# Designing a minibinder for a bacterial nucleotidyl transferase domain protein

The target is a bacterial polymerase nucleotidyl transferase domain-containing protein.

Target sequence: MNKKVEIKQIAELIKEKLLINSIFLFGSYAYGNPDSDSDIDLCVVTNDEKRKLDIIREIRKLVMPFIKEPLDLLVYKVDEFNSRAAIKSTLEYKIKNEGILL

Starting binder: MKFPERKVKVKLKVPSKDIDIKKFAKVLHKSLVSDLQDPVTLYVDGEGNGGYAIEIEVITETDLTEEDLKKLFNDAVEEFMAYERIKKLEENQ

Predicted structure:
Amino acid sequence: MNKKVEIKQIAELIKEKLLINSIFLFGSYAYGNPDSDSDIDLCVVTNDEKRKLDIIREIRKLVMPFIKEPLDLLVYKVDEFNSRAAIKSTLEYKIKNEGILL
Amino acid sequence: MKFPERKVKVKLKVPSKDIDIKKFAKVLHKSLVSDLQDPVTLYVDGEGNGGYAIEIEVITETDLTEEDLKKLFNDAVEEFMAYERIKKLEENQ
Repeated sequence: MNKKVEIKQIAELIKEKLLINSIFLFGSYAYGNPDSDSDIDLCVVTNDEKRKLDIIREIRKLVMPFIKEPLDLLVYKVDEFNSRAAIKSTLEYKIKNEGILL
Repeated sequence: MKFPERKVKVKLKVPSKDIDIKKFAKVLHKSLVSDLQDPVTLYVDGEGNGGYAIEIEVITETDLTEEDLKKLFNDAVEEFMAYERIKKLEENQ
């Protein structure tokens, strides 16, 4: 099974069940050479009114049955993400400019 | 502009005596830093009855609570034990 296809299917599940603006794949699966121990790195941007921590916990519970790899999950409100991604030295800038929009 | 900071601390009993406590603490720390995006400190403490406890200290400018930390800890235990079970099954081939 192609891992990027699996990751895209997981992203579609998240978007189907939750109020999501965008999901980026970053890290080794996006711009590196992943191995069998590599984390899946997802950045989720949302307009949902719920607390970020509640959204994080919901995403982890939703996807846990479908992945064997550790999930490195970042969740942002839209304004927060845009503010940080405007600063060239941040991880968010790299995610926005070099990550894979799912 | 800087926002006010505060500490949130909780000490939680690890529910398994057989856990690899060093490995669990590393995984827990990584998970908490990722989920909270705040500085996290862990202290592992041995309890007198043969188990472990972990003290979690977070410095934050958010509405984080002790109950939130308890929920995150419990999630991390569940995930860690699931991954460790899968790894053991694969090694026994």

Every structure and binding outcome here comes from computation rather than experiment.

## 1. Asp68Trp

Problem: Could Asp68Trp in the binder weaken its interaction with the target?

Solution: Yes, it is predicted to weaken it greatly. Asp68, in the binder's second helix, forms a salt bridge with target Arg51 and rests against target Leu53. The mutant has no reliable modelled pose, perhaps because tryptophan removes the charge and adds bulk. The parent sequence, the best design so far, stays unchanged.

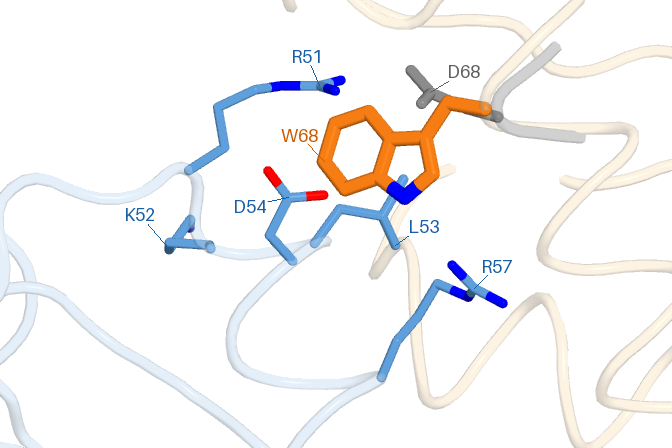
Asp68Trp laid onto the parent's pose, with the old side chain gray, the new one orange, and target residues including Arg51 and Leu53 blue. Dashes in these pictures mark polar contacts in a single prediction; some don't hold up in repeat predictions, and the text doesn't count them.

## 2. Asp63Asn

Problem: Is the interaction likely to be reinforced by Asp63Asn?

Solution: No, it is predicted to be severely undermined. Asp63, in a binder loop, also pairs with target Arg51, and the mutant cannot be placed with confidence. Asparagine is nearly the same size but neutral, which suggests that the charge is what matters. Asp63 stays.

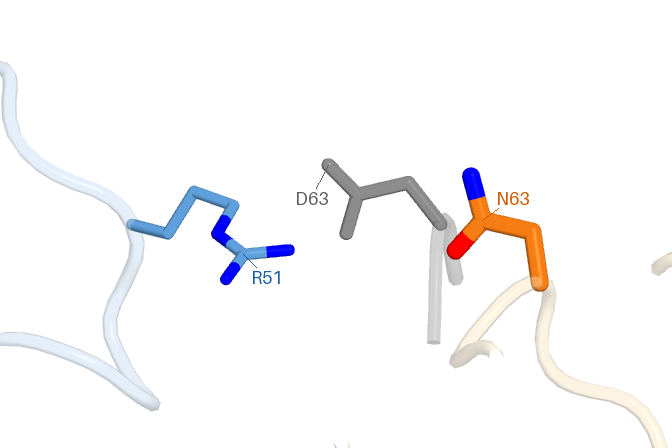
Asp63Asn beside target Arg51.

## 3. Leu72Gln

Problem: Does Leu72Gln hurt or help binding?

Solution: It hurts predicted binding. Leu72, in the binder's second helix, lies against target Leu53 and Arg57. With glutamine, the binding geometry becomes uncertain. A polar amide probably suits neither the target's leucine nor the hydrocarbon stem of its arginine, and the substitution is dropped.

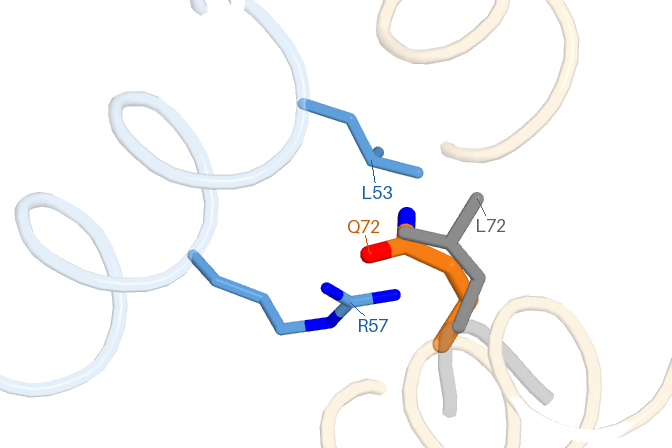
Leu72Gln with target Leu53 and Arg57.

## 4. Gln37Phe/Gly48Asp

Problem: Is the Gln37Phe/Gly48Asp mutant predicted to be the better binder?

Solution: No, it is predicted to be comparable. Both positions lie in binder loops. Gln37 only grazes target Lys52, Leu74, Tyr76 and Glu80, whereas phenylalanine settles against Leu74. Position 48 makes no lasting target contact as either glycine or aspartate. Despite the new hydrophobic contact, the pair brings no net gain and is not kept.

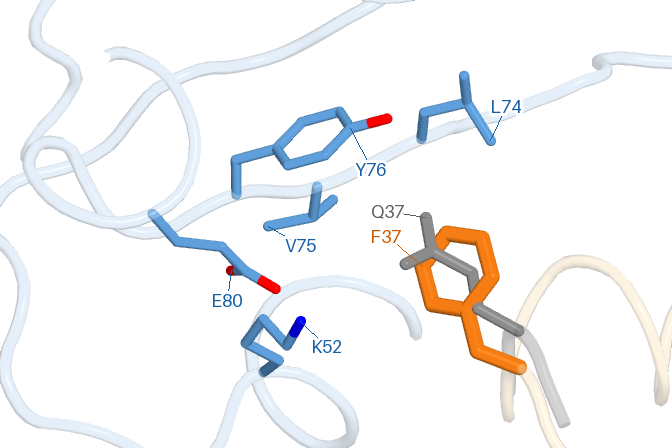
Gln37Phe among target Lys52, Leu74, Tyr76 and Glu80.

## 5. Ser34Phe/Asp75Ser

Problem: Weaker or stronger: the binder with Ser34Phe/Asp75Ser?

Solution: Weaker, by prediction. Ser34, in the binder's first helix, hydrogen bonds to target Asp72 and the backbone of target Leu73. Asp75, in its second helix, forms a salt bridge with target Arg57. Phenylalanine lacks the hydroxyl and serine lacks the charge, so either could explain why the mutant finds no dependable pose. Neither is retained.

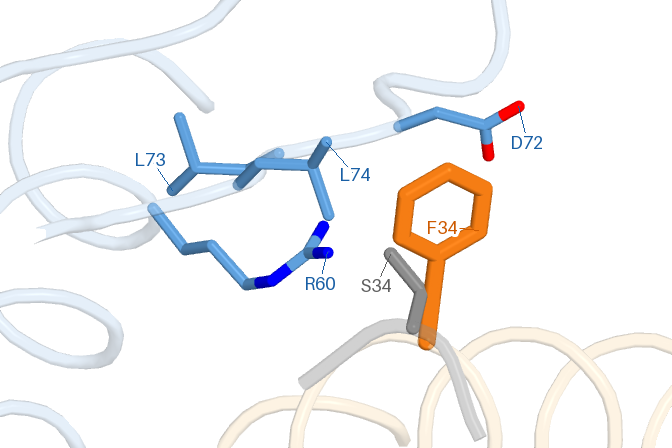
Ser34Phe near target Arg60, Asp72, Leu73 and Leu74.

## 6. Leu36Phe

Problem: Could Leu36Phe weaken the interaction?

Solution: Unlikely; it is expected to stay similar. Leu36, in the binder's first helix, touches target Leu53, and phenylalanine does the same. This spot seems to accept a larger hydrophobic side chain without rewarding it, so the parent sequence keeps leucine.

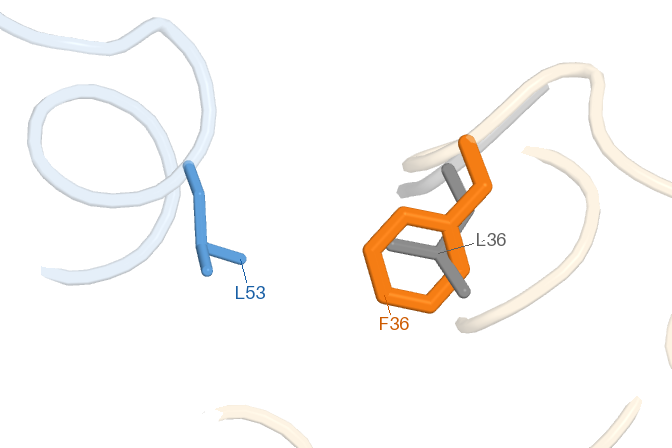
Leu36Phe next to target Leu53.

## 7. Leu72Trp

Problem: Is Leu72Trp likely to reinforce the interaction?

Solution: No, it is predicted to undermine it. The binder's leucine fits against target Leu53 and Arg57, while the tryptophan mutant has no well-defined placement. Alongside the glutamine result, this suggests that position 72 needs a suitable size as well as a nonpolar surface. Leucine remains.

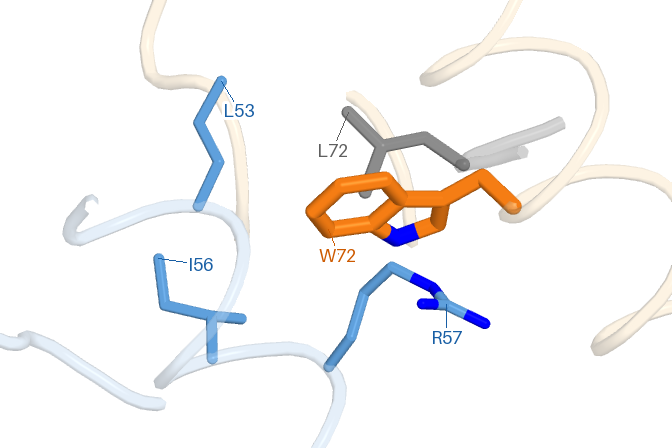
Leu72Trp with target Leu53, Ile56 and Arg57.

## 8. Asp35Met/Asp68Trp

Problem: Does Asp35Met/Asp68Trp hurt or help binding?

Solution: It hurts badly in the prediction and is discarded. Asp35, in the binder's first helix, touches target Ile56 and pairs with target Arg60. The mutant removes this charge along with the one binder Asp68 offers target Arg51, and its pose is unresolved. Asp68Trp was already very damaging alone, so the result says little about methionine.

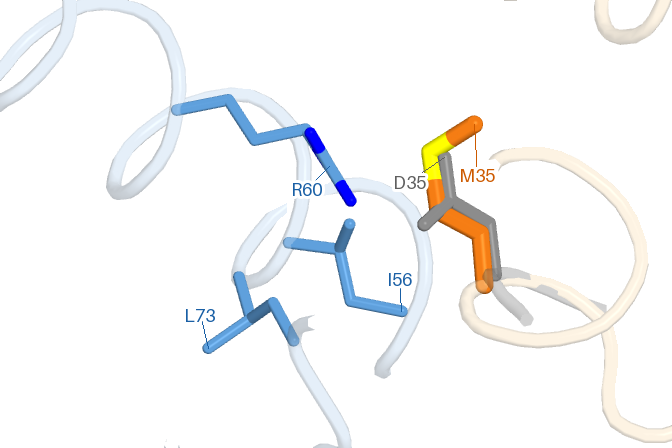
Asp35Met near target Ile56, Arg60 and Leu73.

## 9. Leu72Pro

Problem: Is the Leu72Pro mutant predicted to bind better?

Solution: No, it is predicted to be far worse. No trustworthy pose emerges once leucine's contact with target Leu53 and Arg57 is taken away. Proline lacks a backbone amide hydrogen and may also distort the binder's second helix, which could explain why it costs more than glutamine or tryptophan. The parent sequence stands.

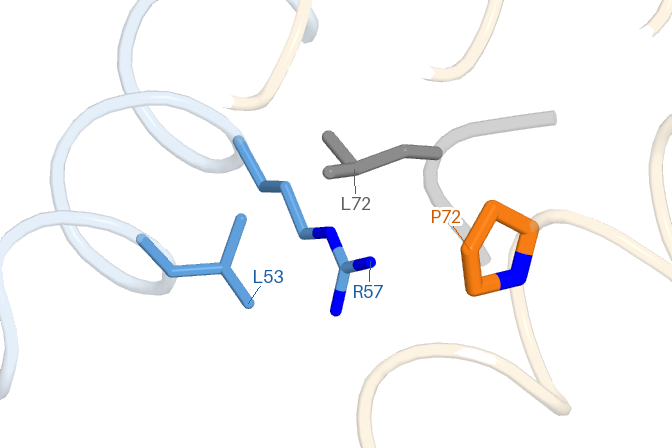
Leu72Pro beside target Leu53 and Arg57.

## 10. Lys71Asp/Tyr83Met

Problem: Weaker or stronger: the binder with Lys71Asp/Tyr83Met?

Solution: Stronger, as modelled. Both positions are in the binder's second helix. Lys71 holds a positive charge against target Arg57, whereas aspartate keeps the contact and turns it into a salt bridge. Met83 preserves tyrosine's packing against target Lys68 and Glu69 but gives up a hydrogen bond to the Glu69 backbone. Binder Glu79 also gains contact with target Met64.

Replacing repulsion with attraction is a plausible cause, although neither substitution is tested alone. Both enter the parent sequence.

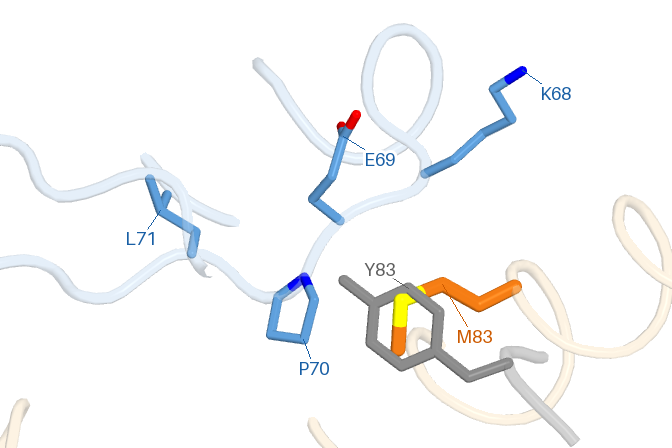
Tyr83Met with target Lys68, Glu69, Pro70 and Leu71.

## 11. Asp35Val/Ile86Glu

Problem: Could Asp35Val/Ile86Glu weaken the interaction?

Solution: Unlikely; predicted binding stays close to that of the new parent sequence. Binder Val35 still touches target Ile56 but loses aspartate's salt bridge to target Arg60. In the binder's second helix, Glu86 replaces isoleucine's packing against target Lys68 with a salt bridge. The loss and gain may cancel, or both may be minor. Neither substitution is carried forward.

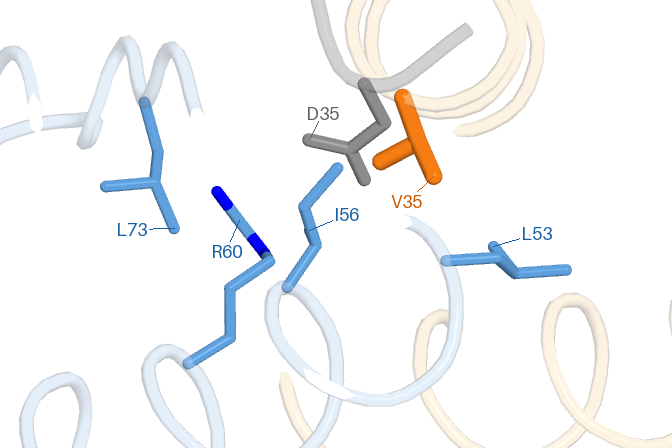
Asp35Val among target Leu53, Ile56, Arg60 and Leu73.

## 12. Asp68Trp in the current parent sequence

Problem: Is the interaction likely to be reinforced by Asp68Trp now that the binder carries Asp71 and Met83?

Solution: No, predicted binding again falls sharply. Tryptophan replaces the aspartate that meets target Arg51 and Leu53, and the model cannot settle on a pose. The added salt bridge to target Arg57 apparently cannot compensate, so Asp68 stays.

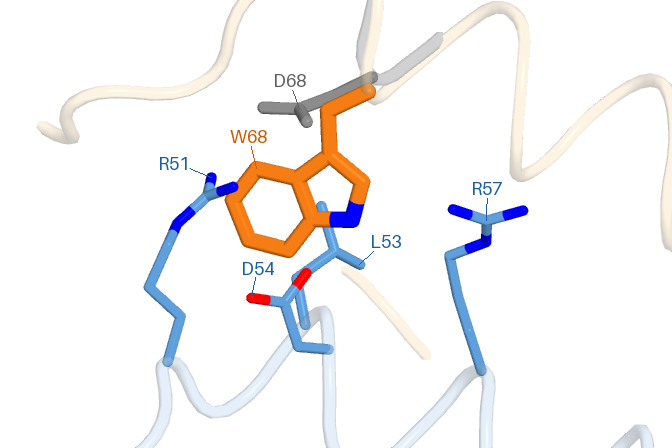
Asp68Trp laid onto the parent's pose, near target Arg51, Leu53, Asp54 and Arg57.

## 13. Asp68Glu/Leu72Arg

Problem: Does Asp68Glu/Leu72Arg hurt or help binding?

Solution: It is predicted to hurt greatly and is rejected. Glutamate keeps the charge facing target Arg51 but lengthens the side chain. Arginine puts a positive charge where leucine meets target Leu53 and Arg57, inviting repulsion. With no reliable pose and neither substitution tested alone, the blame cannot be divided.

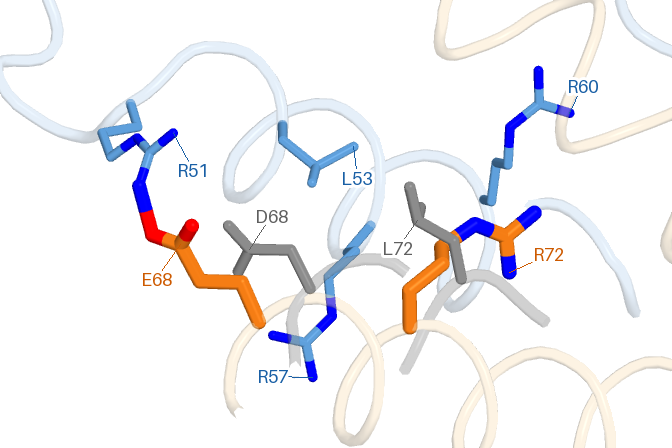
Asp68Glu/Leu72Arg with target Arg51, Leu53, Arg57 and Arg60.

## 14. Glu79Trp

Problem: Is the Glu79Trp mutant predicted to be the better binder?

Solution: No, the prediction is about the same. Glu79, in the binder's second helix, lies against target Arg60 and Met64, while tryptophan contacts target Met64 and Pro70. Elsewhere, binder Asp68 comes near the like charge of target Asp54, and binder Ser34 loses its hydrogen bond to the target's Leu73 backbone. These changes may offset any benefit from the ring. Glu79 is retained.

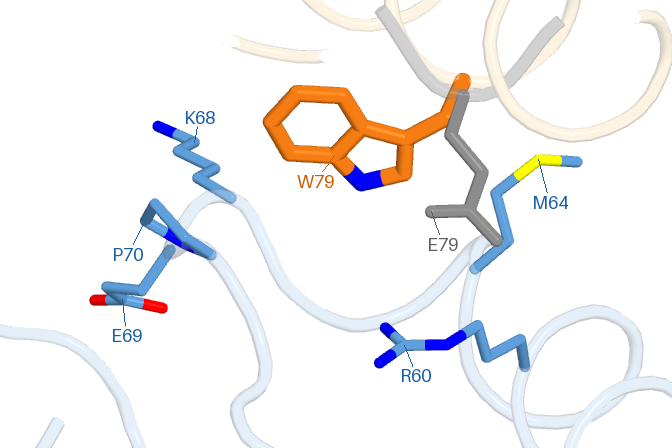
Glu79Trp near target Arg60, Met64 and Pro70.

## 15. Val27Ile

Problem: Weaker or stronger: the binder with Val27Ile?

Solution: Much stronger, by prediction. Val27, in the binder's first helix, has no consistent contact with the target, but isoleucine reaches target Pro70. Its extra methylene group probably closes a small hydrophobic gap beside the proline ring. Ile27 joins the parent sequence.

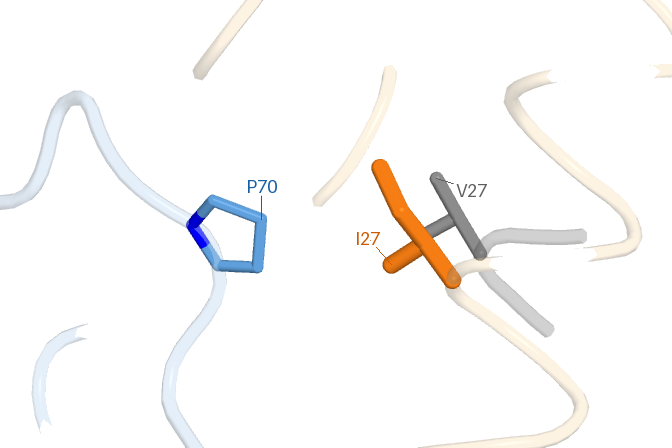
Val27Ile beside target Pro70.

## 16. Ile86Lys

Problem: Could Ile86Lys weaken the interaction?

Solution: Yes, a large weakening is predicted. Like isoleucine, binder Lys86 contacts target Lys68, and it adds hydrogen bonds to the backbone of target Met64, Pro65 and Ile67. Binder Gln37 gains a hydrogen bond to target Lys52, while binder Ala82 loses contact with target Met64.

These contacts do not readily explain so large a drop. Repulsion from target Lys68 is one possibility, consistent with glutamate being tolerated here alongside Asp35Val. Ile86 stays.

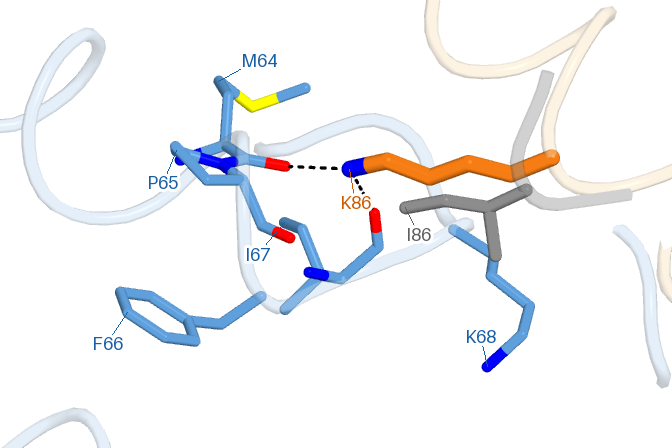
Ile86Lys with target Met64, Pro65, Ile67 and Lys68.

## What this target wants from a binder

The best design carries Val27Ile/Lys71Asp/Tyr83Met. It is predicted to bind far better than the starting binder, and its interface is modelled with confidence.

Final binder: MKFPERKVKVKLKVPSKDIDIKKFAKILHKSLVSDLQDPVTLYVDGEGNGGYAIEIEVITETDLTEEDLKDLFNDAVEEFMAMERIKKLEENQ

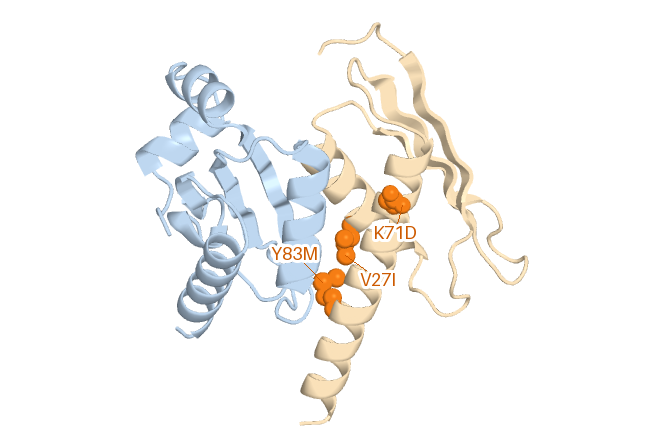
The final complex, with the target pale blue, the binder pale orange and the Val27Ile/Lys71Asp/Tyr83Met side chains as orange spheres.

The predictions favor acidic side chains facing the target's basic residues. Binder Asp63 and Asp68 pair with target Arg51, binder Asp71 and Asp75 with target Arg57, binder Asp35 and Glu79 with target Arg60, and binder Glu90 with target Lys68. The evidence for charge is clearest at position 63, where even asparagine fares poorly.

They also favor moderately sized nonpolar side chains, especially binder Ile27 against target Pro70 and binder Leu72 against target Leu53 and Arg57. The binder's Ala82, Met83 and Ile86 extend the packing over target Met64, Lys68, Glu69 and Pro70. On the first helix, binder Lys30 pairs with target Asp39, and binder Ser34 hydrogen bonds to the target's Leu73 backbone.

The predictions argue against removing the acids that face target Arg51, putting a polar, bulky or helix-breaking residue at binder position 72, or placing lysine at position 86. Aromatic rings at binder positions 36, 37 and 79 appear tolerated, but none of those mutants brings a predicted gain.